The target is Peptidase C39 domain-containing protein, possibly just one domain of it.

Target sequence: MKLDVPLVKQAEDSVDCGLAVVNMITSYHKKNITFAKIKSEIKTDKLGTYNPQLGSYLIKQGFDVEIVTFNPGLFTNQNKGKSKKRLLDHFENLLKTKKVPQAKKVIRYFIKFLKDGGKLTIRIPNEEDIRNEIQNKRPLIAVLTSNFLLGETPKYNFHFNVVTGIDKNFIYANDPLPDRWGGKHKFPISDYFFAIYASGQGPVDNLDNPSLIKIRNKNN

Starting minibinder: MRKLTMKDKETGEESVTELPDDATLDDVKAAIDELAKAKGLTVKRVLFEGENEVPAGEGEVTKKTYLINLEYEKDGEPVIYSFLFE

Predicted structure:
């Protein structure tokens, strides 16, 4: 099954992939929001944007948002199934021990996401997560490394695209890259999940790891 | 006529085949199959298929481009080729 999601490309030489995928989601759900407005409301840093930051923005636009994630730098199996209150306590304790400013920044984005009413599920994302959302006509945002999928040597980076479909063998996605590497894509399911699991393993302490962002319009 | 570029991902060697301006994705895939056969390549799996839409001339006219990465076997060894139709 494939969904017809409008393609939005990021600007040349930008870190705007998160902004572009937010715009694909809002466009699919017929919200009248321009890219320029999204860019004015979501602050990017040198590395771009982060999944809880995008989640908080989507909540502000009236969506229910769930992030399914596991990052061994932030979580262990003891964090599975924790309530919102227990996750907030966990993040506050991490702020006391984490020393890298970027790690603290991402933790503060997760705290804000939870306080904004976001749902955070601590586990490894799986194929059922995609099938269930697509079956209900809801595209997802994925956090992944694009270099592996595009036939480059694997390296650590994070990128966003929008999952638009899934069948027996393949996942379909819209990629916001501005050149020939962007567009409407088709990947083997196993390769797509490897790219999700490999994300955030770069040389920078980047805490946006294996993630799917589920976005549900409150009227659906 | 439009260009289909076949690139060996390891060596960087390229060859170009021309296809009609109105070639469909199926036409492109058929040409890819013929090029692979001519080189003794046996397809093993699809690694990537990408469709893009770019300006084709003046005004609002666009064309679809394709980028396809395939894993083959040649002489018992894996090889990867990239195909760009532009």
């Amino acid at each position: 099954m494939k969904l017809d999601v409008p393609l939005v490309k990021q600007a040349e030489d930008s870190v705007d992939c998160g902004l572009a995928v937010v715009n694909m989601i809002t466009s699919y759900h017929k919200k009248n929001i321009t890219f320029a407005k999204i860019k004015s409301e979501i602050k990017t840093d040198k590395l771009g944007t982060y999944n809880p930051q995008l989640g908080s923005y989507l909540i502000k636009q009236g969506f229910d948002v769930e992030i399914v994630t596991f990052n061994p730098g932030l979580f262990t199996n003891q964090n599975k199934g924790k309530s919102k209150k227990r996750l907030l306590d966990h993040f506050e304790n991490l702020l006391k021990t984490k020393k890298v400013p970027q790690a603290k920044k991402v933790i503060r984005y997760f705290i804000k996401f939870l306080k904004d009413g976001g749902k955070l599920t601590i586990r490894i994302p799986n194929e059922e997560d995609i099938r269930n959302e697509i079956q209900n006509k809801r595209p997802l945002i994925a956090v992944l490394t694009s270099n592996f999928l595009l036939g480059e040597t694997p390296k650590y980076n994070f990128h966003f695209n929008v999952v638009t479909g899934i069948d027996k063998n393949f996942i379909y996605a819209n990629d916001p890259l501005p050149d020939r590497w962007g567009g409407k894509h088709k990947f083997p399911i196993s390769d797509y999940f490897f790219a999700i699991y490999a994300s955030g393993q770069g040389p920078v302490d980047n805490l946006d790891n294996p993630s799917l962002i589920k976005i549900r319009n409150k009227n659906n | 006529m439009r260009k289909l570029t076949m690139k060996d991902k390891e060596t960087g060697e390229e060859s170009v085949t021309e296809l009609p301006d109105d070639a469909t994705l199926d036409d492109v895939k058929a040409a890819i199959d013929e090029l692979a056969k001519a080189k003794g390549l046996t397809v093993k799996r699809v690694l990537f298929e990408g469709e893009n839409e770019v300006p084709a001339g003046e005004g609002e006219v666009t064309k679809k481009t394709y980028l396809i990465n395939l894993e083959y076997e040649k002489d018992g060894e894996p090889v990867i080729y990239s195909f760009l139709f532009e």

Every structure and binding outcome here comes from computer prediction rather than measurement.

The first mutant combines p.Leu67Tyr and p.Leu84Ala. Binder Leu67, on strand 4, rests against target Trp181, and Leu84, on strand 5, grazes target Arg180. This mutant is predicted to perform worse than the starting design, which remains the reference. Tyr67 shifts to Arg180 and Ala84 makes no lasting contact. Binder Glu86 gains a salt bridge to Arg180, but binder Arg45 loses its bridge to target Asp191 and binder Phe48 leaves target Leu150, which may together outweigh the gain.

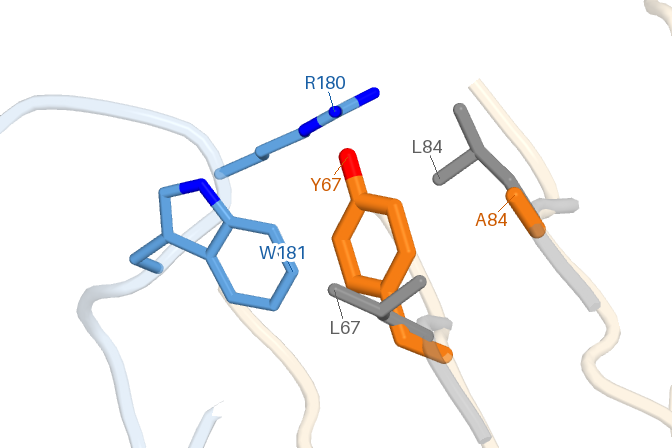
Substitutions p.Leu67Tyr and p.Leu84Ala with target Arg180 and Trp181, showing old side chains in gray, new ones in orange and target residues in blue. These views use one predicted model apiece and draw its polar contacts as dashes; the discussion ignores those that don't recur across predictions.

Next is p.Thr65Ser, at a strand 4 position with no steady target contact. The model gives a large regression from the reference. It can no longer place the binder confidently, which the contacts don't explain.

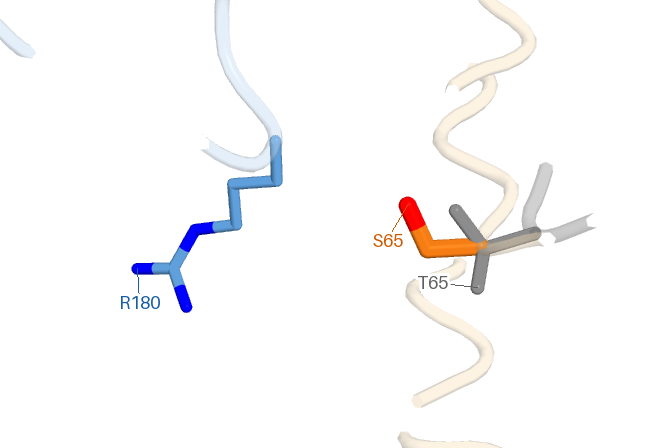
Substitution p.Thr65Ser with target Arg180.

On strand 3, p.Phe48His comes with p.Gly50Pro. Phe48 sits against target Leu150, His185 and Phe187, while Gly50 brushes target Lys184 and His185. The predicted effect on binding is strongly unfavorable. No reliable complex emerges. Histidine is more polar than phenylalanine and proline disrupts strand hydrogen bonding, so either could be responsible.

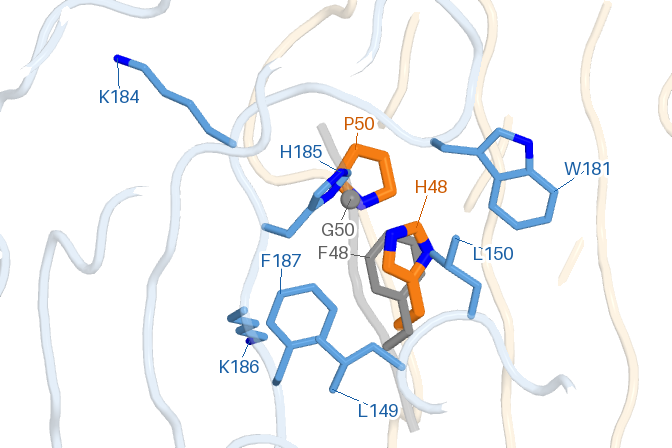
Substitutions p.Phe48His and p.Gly50Pro with target Leu150, Lys184, His185 and Phe187.

With p.Lys9Met, the binder gives up a loop lysine that forms a salt bridge with target Glu152. The takeaway is that predicted binding deteriorates. Met9 only skims target Gly151. Binder Asn52 and Glu53 pick up contacts elsewhere, but these apparently don't make up for the lost charge pair.

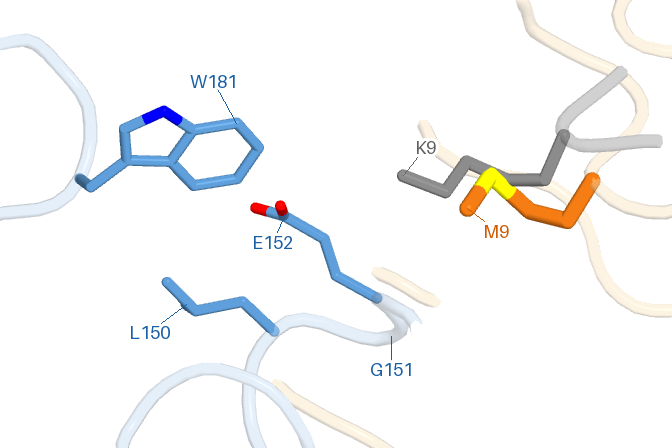
Substitution p.Lys9Met with target Gly151 and Glu152.

Now take p.Glu49Arg with p.Asn52Glu, both on strand 3. Glu49 holds target Lys186 through a backbone hydrogen bond, packing and a salt bridge. Asn52 hydrogen-bonds to target Lys9 and the backbone of target Asp179. This mutant is expected to perform far worse than the reference. Its placement is uncertain. Arginine may repel Lys186, and glutamate lacks the side-chain amide that lets asparagine donate a hydrogen bond.

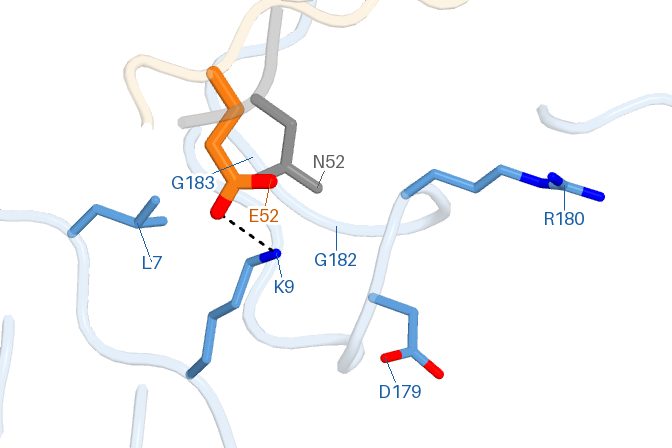
Substitution p.Asn52Glu with target Lys9 and Asp179.

The pair p.Leu47Tyr and p.Phe48Leu alters neighbors on strand 3. Leu47 lightly touches target Leu149, Phe187, Pro188 and Asp191, and Phe48 lies on target Leu150, His185 and Phe187. The computed result is a steep regression. The binder finds no convincing position. Leucine is still hydrophobic, so the shape of the Phe48 ring may matter, though the bulkier Tyr47 could also be the problem.

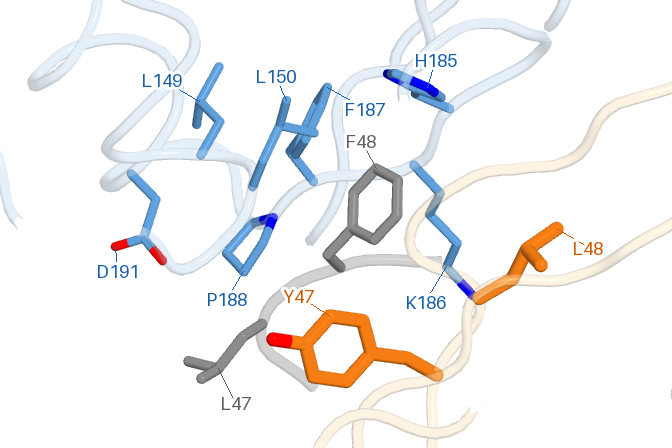
Substitutions p.Phe48Leu and p.Leu47Tyr, overlaid on the earlier design's pose, with target Leu149, Leu150, Phe187 and Pro188.

Another mutant joins p.Phe48Thr to p.Glu53Lys, replacing that same ring and a strand 3 glutamate that just reaches target Lys9. The modelled effect is heavily unfavorable. The complex is again poorly defined. Threonine is probably too small to cover the hydrophobic patch, and Lys53 could bring a like charge near target Lys9.

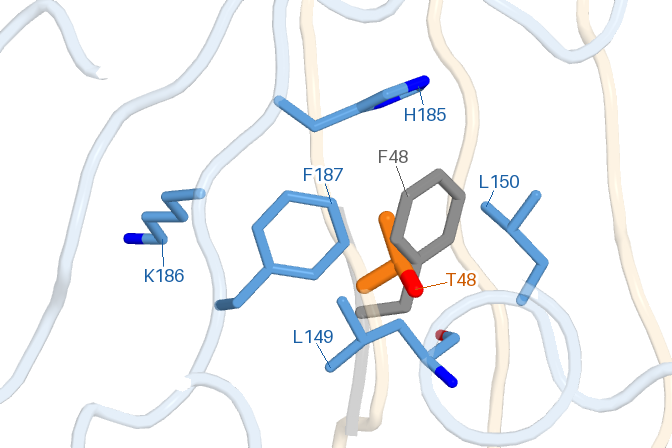
Substitution p.Phe48Thr with target Leu150, His185 and Phe187.

Then come p.Val46Leu and p.Lys63Arg. Val46, on strand 3, leans on target Phe170, while Lys63, on strand 4, has no steady partner on the target. Here predicted binding improves, and this mutant becomes the reference. Leu46 touches both Phe170 and target Lys186, although binder Glu49 loses its salt bridge to that lysine. Arg63 stays clear of the target, so leucine's longer reach is the likelier cause, but the two aren't tested separately.

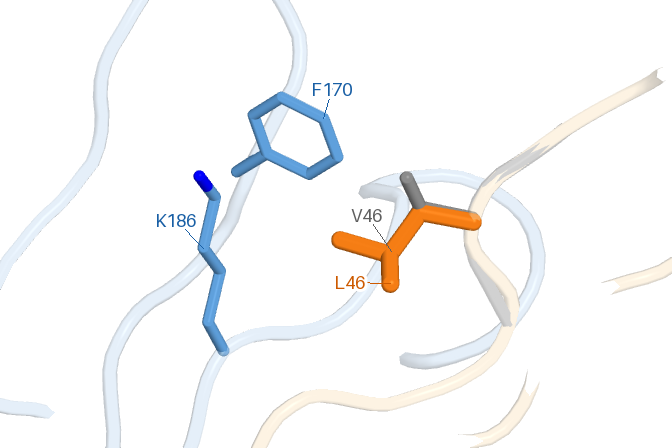
Substitution p.Val46Leu with target Phe170 and Lys186.

Building on that, p.Leu46Phe replaces the leucine lying against target Phe170 and Lys186. The mutant is predicted to perform better than the reference and takes its place. Phe46 keeps both contacts and adds target Pro188. A flat ring plausibly suits a surface made of another aromatic ring, a proline and the hydrocarbon stem of a lysine.

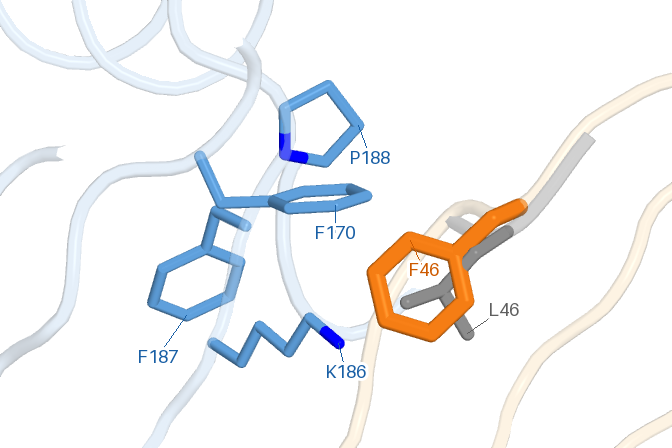
Substitution p.Leu46Phe with target Phe170, Lys186 and Pro188.

Next, p.Gly50Ala accompanies p.Leu84Phe. Gly50 grazes target Lys184 and His185, and Leu84 by now rests on target Arg180. The model shows an improvement, so both are carried forward. Ala50 also brushes target Arg180 and Gly182, and Phe84 stays on Arg180. Alanine may steady the strand, and an aromatic ring can pair well with arginine, but neither can be credited alone.

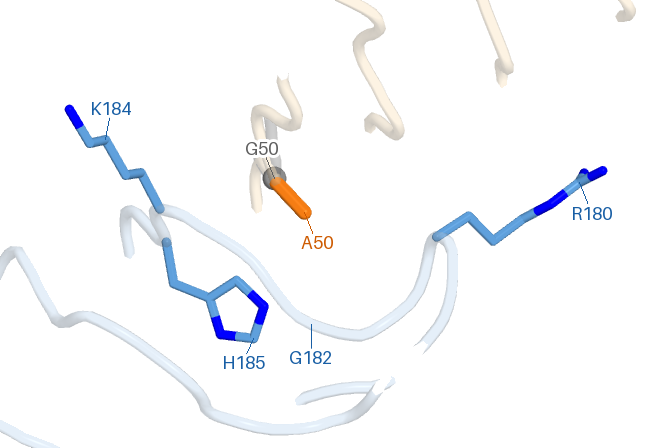
Substitution p.Gly50Ala with target Arg180, Gly182, Lys184 and His185.

The following mutant carries p.Ala50Gln and p.Asn52Arg. Ala50 has only those light contacts, while Asn52 now hydrogen-bonds to target Lys9 and the backbone of target Arg180 and Gly182. The expected effect on binding is unfavorable. Gln50 takes over the backbone bonds and lies against target His185, while Arg52 rests on Arg180 with its charge near target Lys9. That repulsion may contribute, as may binder Leu67 leaving Arg180 and binder Asn69 losing its bond to the target Leu150 backbone.

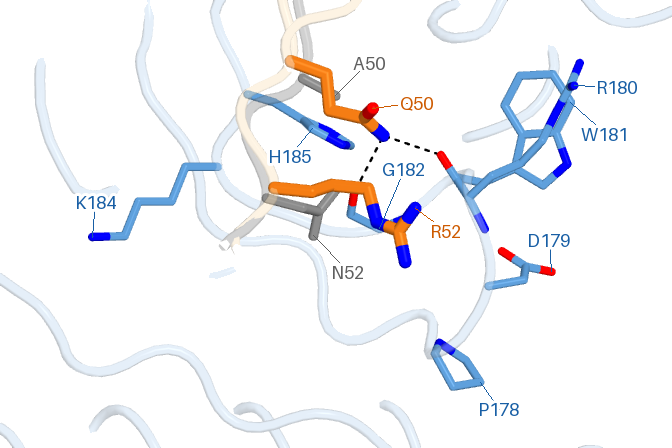
Substitutions p.Asn52Arg and p.Ala50Gln with target Arg180, Gly182 and His185.

With p.Lys9Arg and p.Arg45Lys, two basic residues swap identities. Binder Lys9 now only skims target Leu150, Gly151 and Trp181. Arg45, on strand 3, hydrogen-bonds to target Ser190 and pairs with Asp191. Predicted binding holds about steady, and the reference stays. Arg9 bonds to the Leu150 backbone and forms a salt bridge with target Glu152, while Lys45 keeps Asp191 but loses Ser190. The changes may offset each other, or both may be minor.

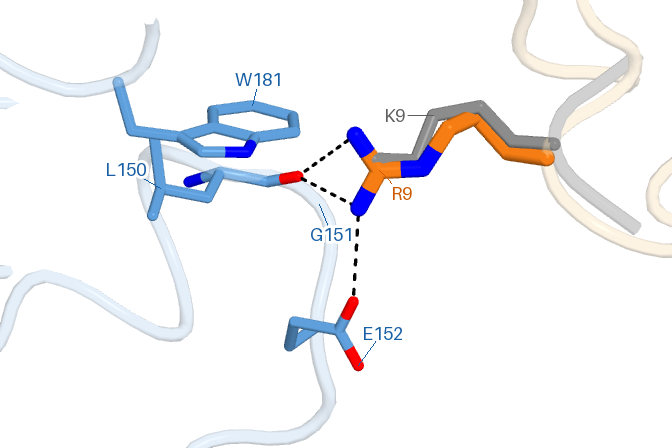
Substitution p.Lys9Arg with target Leu150 and Glu152.

Consider p.Leu47Phe with p.Phe48Val. Leu47 brushes target Lys186, Phe187, Pro188 and Asp191, and Phe48 now nestles against target Leu150, Trp181 and Phe187. The mutant is computed to perform far worse than the reference. No trustworthy arrangement appears. Adjacent strand side chains point in opposite directions, so a ring at 47 probably cannot stand in for one at 48.

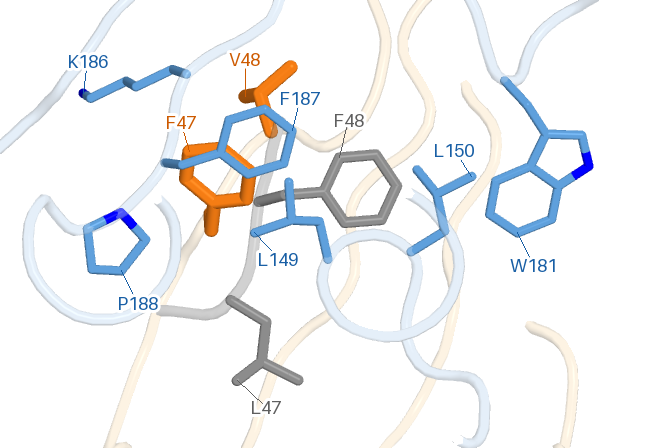
Substitutions p.Phe48Val and p.Leu47Phe, overlaid on the earlier design's pose, with target Leu150, Trp181 and Phe187.

The combination of p.Arg45Met and p.Asn52Met replaces the arginine bound to target Ser190 and Asp191 and the asparagine bound to target Lys9, Arg180 and Gly182. The prediction is a major regression. Met45 has no lasting contact, and Met52 simply lies against target Lys9, Gly182 and Gly183. Nonpolar packing seems a poor trade for polar bonds at the two ends of the strand.

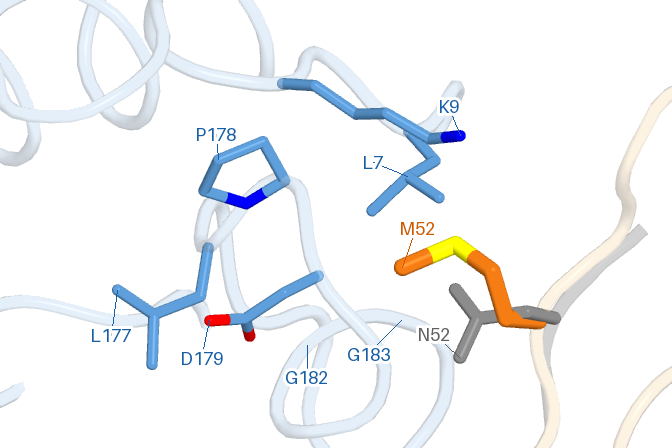
Substitution p.Asn52Met with target Lys9, Gly182 and Gly183.

With p.Phe46Trp, a larger ring replaces the one on target Phe170, Lys186 and Pro188. The modelled effect is unfavorable. Trp46 keeps only a glancing contact with Pro188, suggesting it is too big to settle where phenylalanine does.

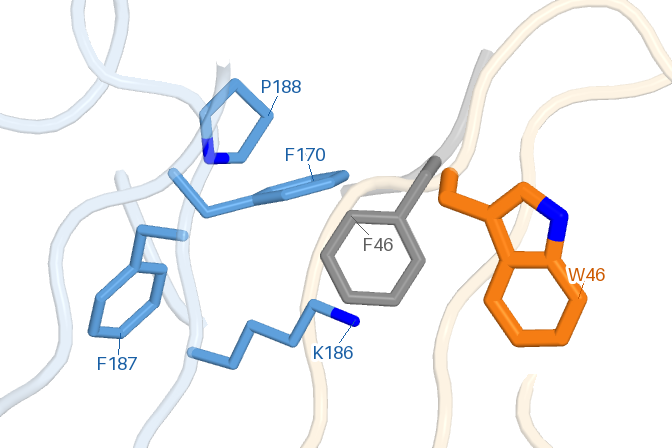
Substitution p.Phe46Trp with target Phe170, Lys186 and Pro188.

Next, p.Glu49Asp shortens a residue that lies against target Lys186 and shares a backbone hydrogen bond with it. Binding is expected to hold roughly steady, so the reference is kept. Asp49 retains both contacts and adds a salt bridge to Lys186, which evidently counts for little here.

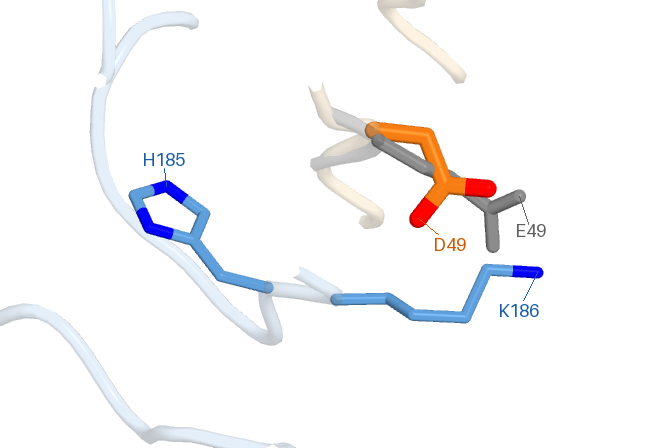
Substitution p.Glu49Asp with target His185 and Lys186.

On helix 1, p.Lys29Ile removes a positive charge near target Lys186. This mutant is predicted to perform on par with the reference and isn't adopted. Ile29 makes no steady target contact, so any repulsion from the lysine is probably weak.

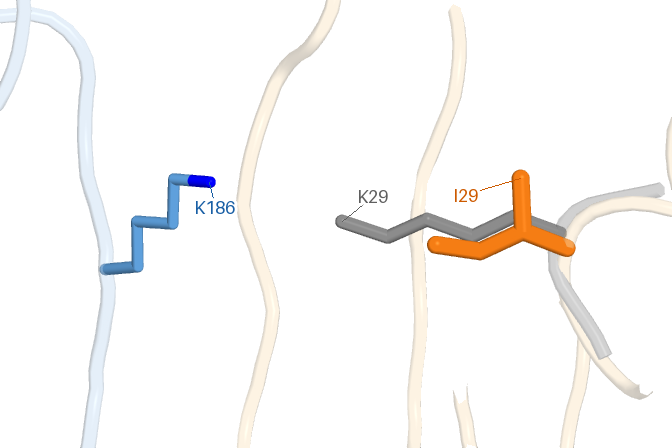
Substitution p.Lys29Ile with target Lys186.

Back on strand 3, p.Glu51Gln neutralizes a residue whose backbone hydrogen-bonds to that of target Lys184. The model shows essentially no change, and the reference stands. Gln51 keeps the bond, as one would expect of a main-chain contact.

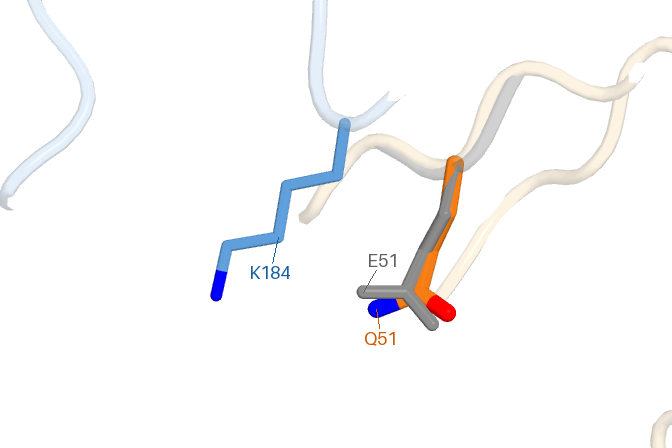
Substitution p.Glu51Gln with target Lys184.

The best design overall carries p.Val46Phe, p.Gly50Ala, p.Lys63Arg and p.Leu84Phe. It is predicted to bind far better than the start, with a confidently modelled interface.

Final sequence: MRKLTMKDKETGEESVTELPDDATLDDVKAAIDELAKAKGLTVKRFLFEAENEVPAGEGEVTRKTYLINLEYEKDGEPVIYSFFFE

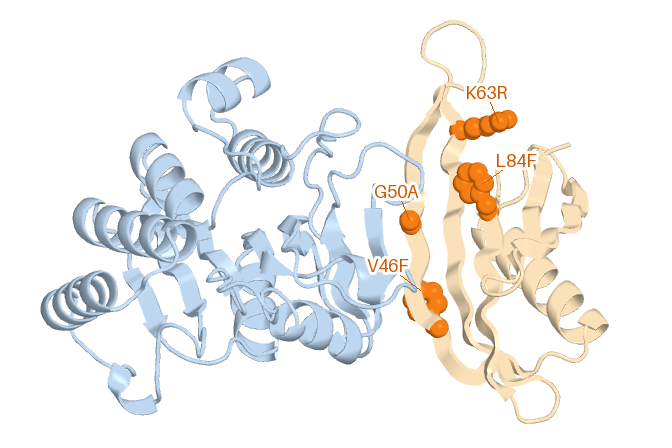
The whole final complex, with the target in pale blue, the binder in pale orange and side chains that differ from the start as orange spheres.

For this target, the predictions favor a binder strand that pairs through the backbone of positions 49 and 51 with target Lys186 and Lys184. Conservative substitutions are tolerated at both positions. Binder position 46 does best with phenylalanine against target Phe170, Lys186 and Pro188, with smaller side chains and tryptophan faring less well. Phenylalanine also looks important at 48, against target Leu150, Trp181 and Phe187, since every mutant lacking it loses a well-defined complex, though each carries a second substitution.

Around that core, the predictions favor a positive charge at binder position 45 for target Asp191, and asparagine at 52 for target Lys9 and the loop backbone at Arg180 and Gly182. They also favor a small Ala50 together with Phe84 on target Arg180, with Leu67 covering target Arg180 and Trp181 and Asn69 bonding to the target Leu150 backbone. Keep binder Thr65 and a basic residue at binder position 9. The changes to be wary of are proline in the pairing strand, new positive charges facing the target's lysines, and nonpolar replacements for the polar residues at 45 and 52.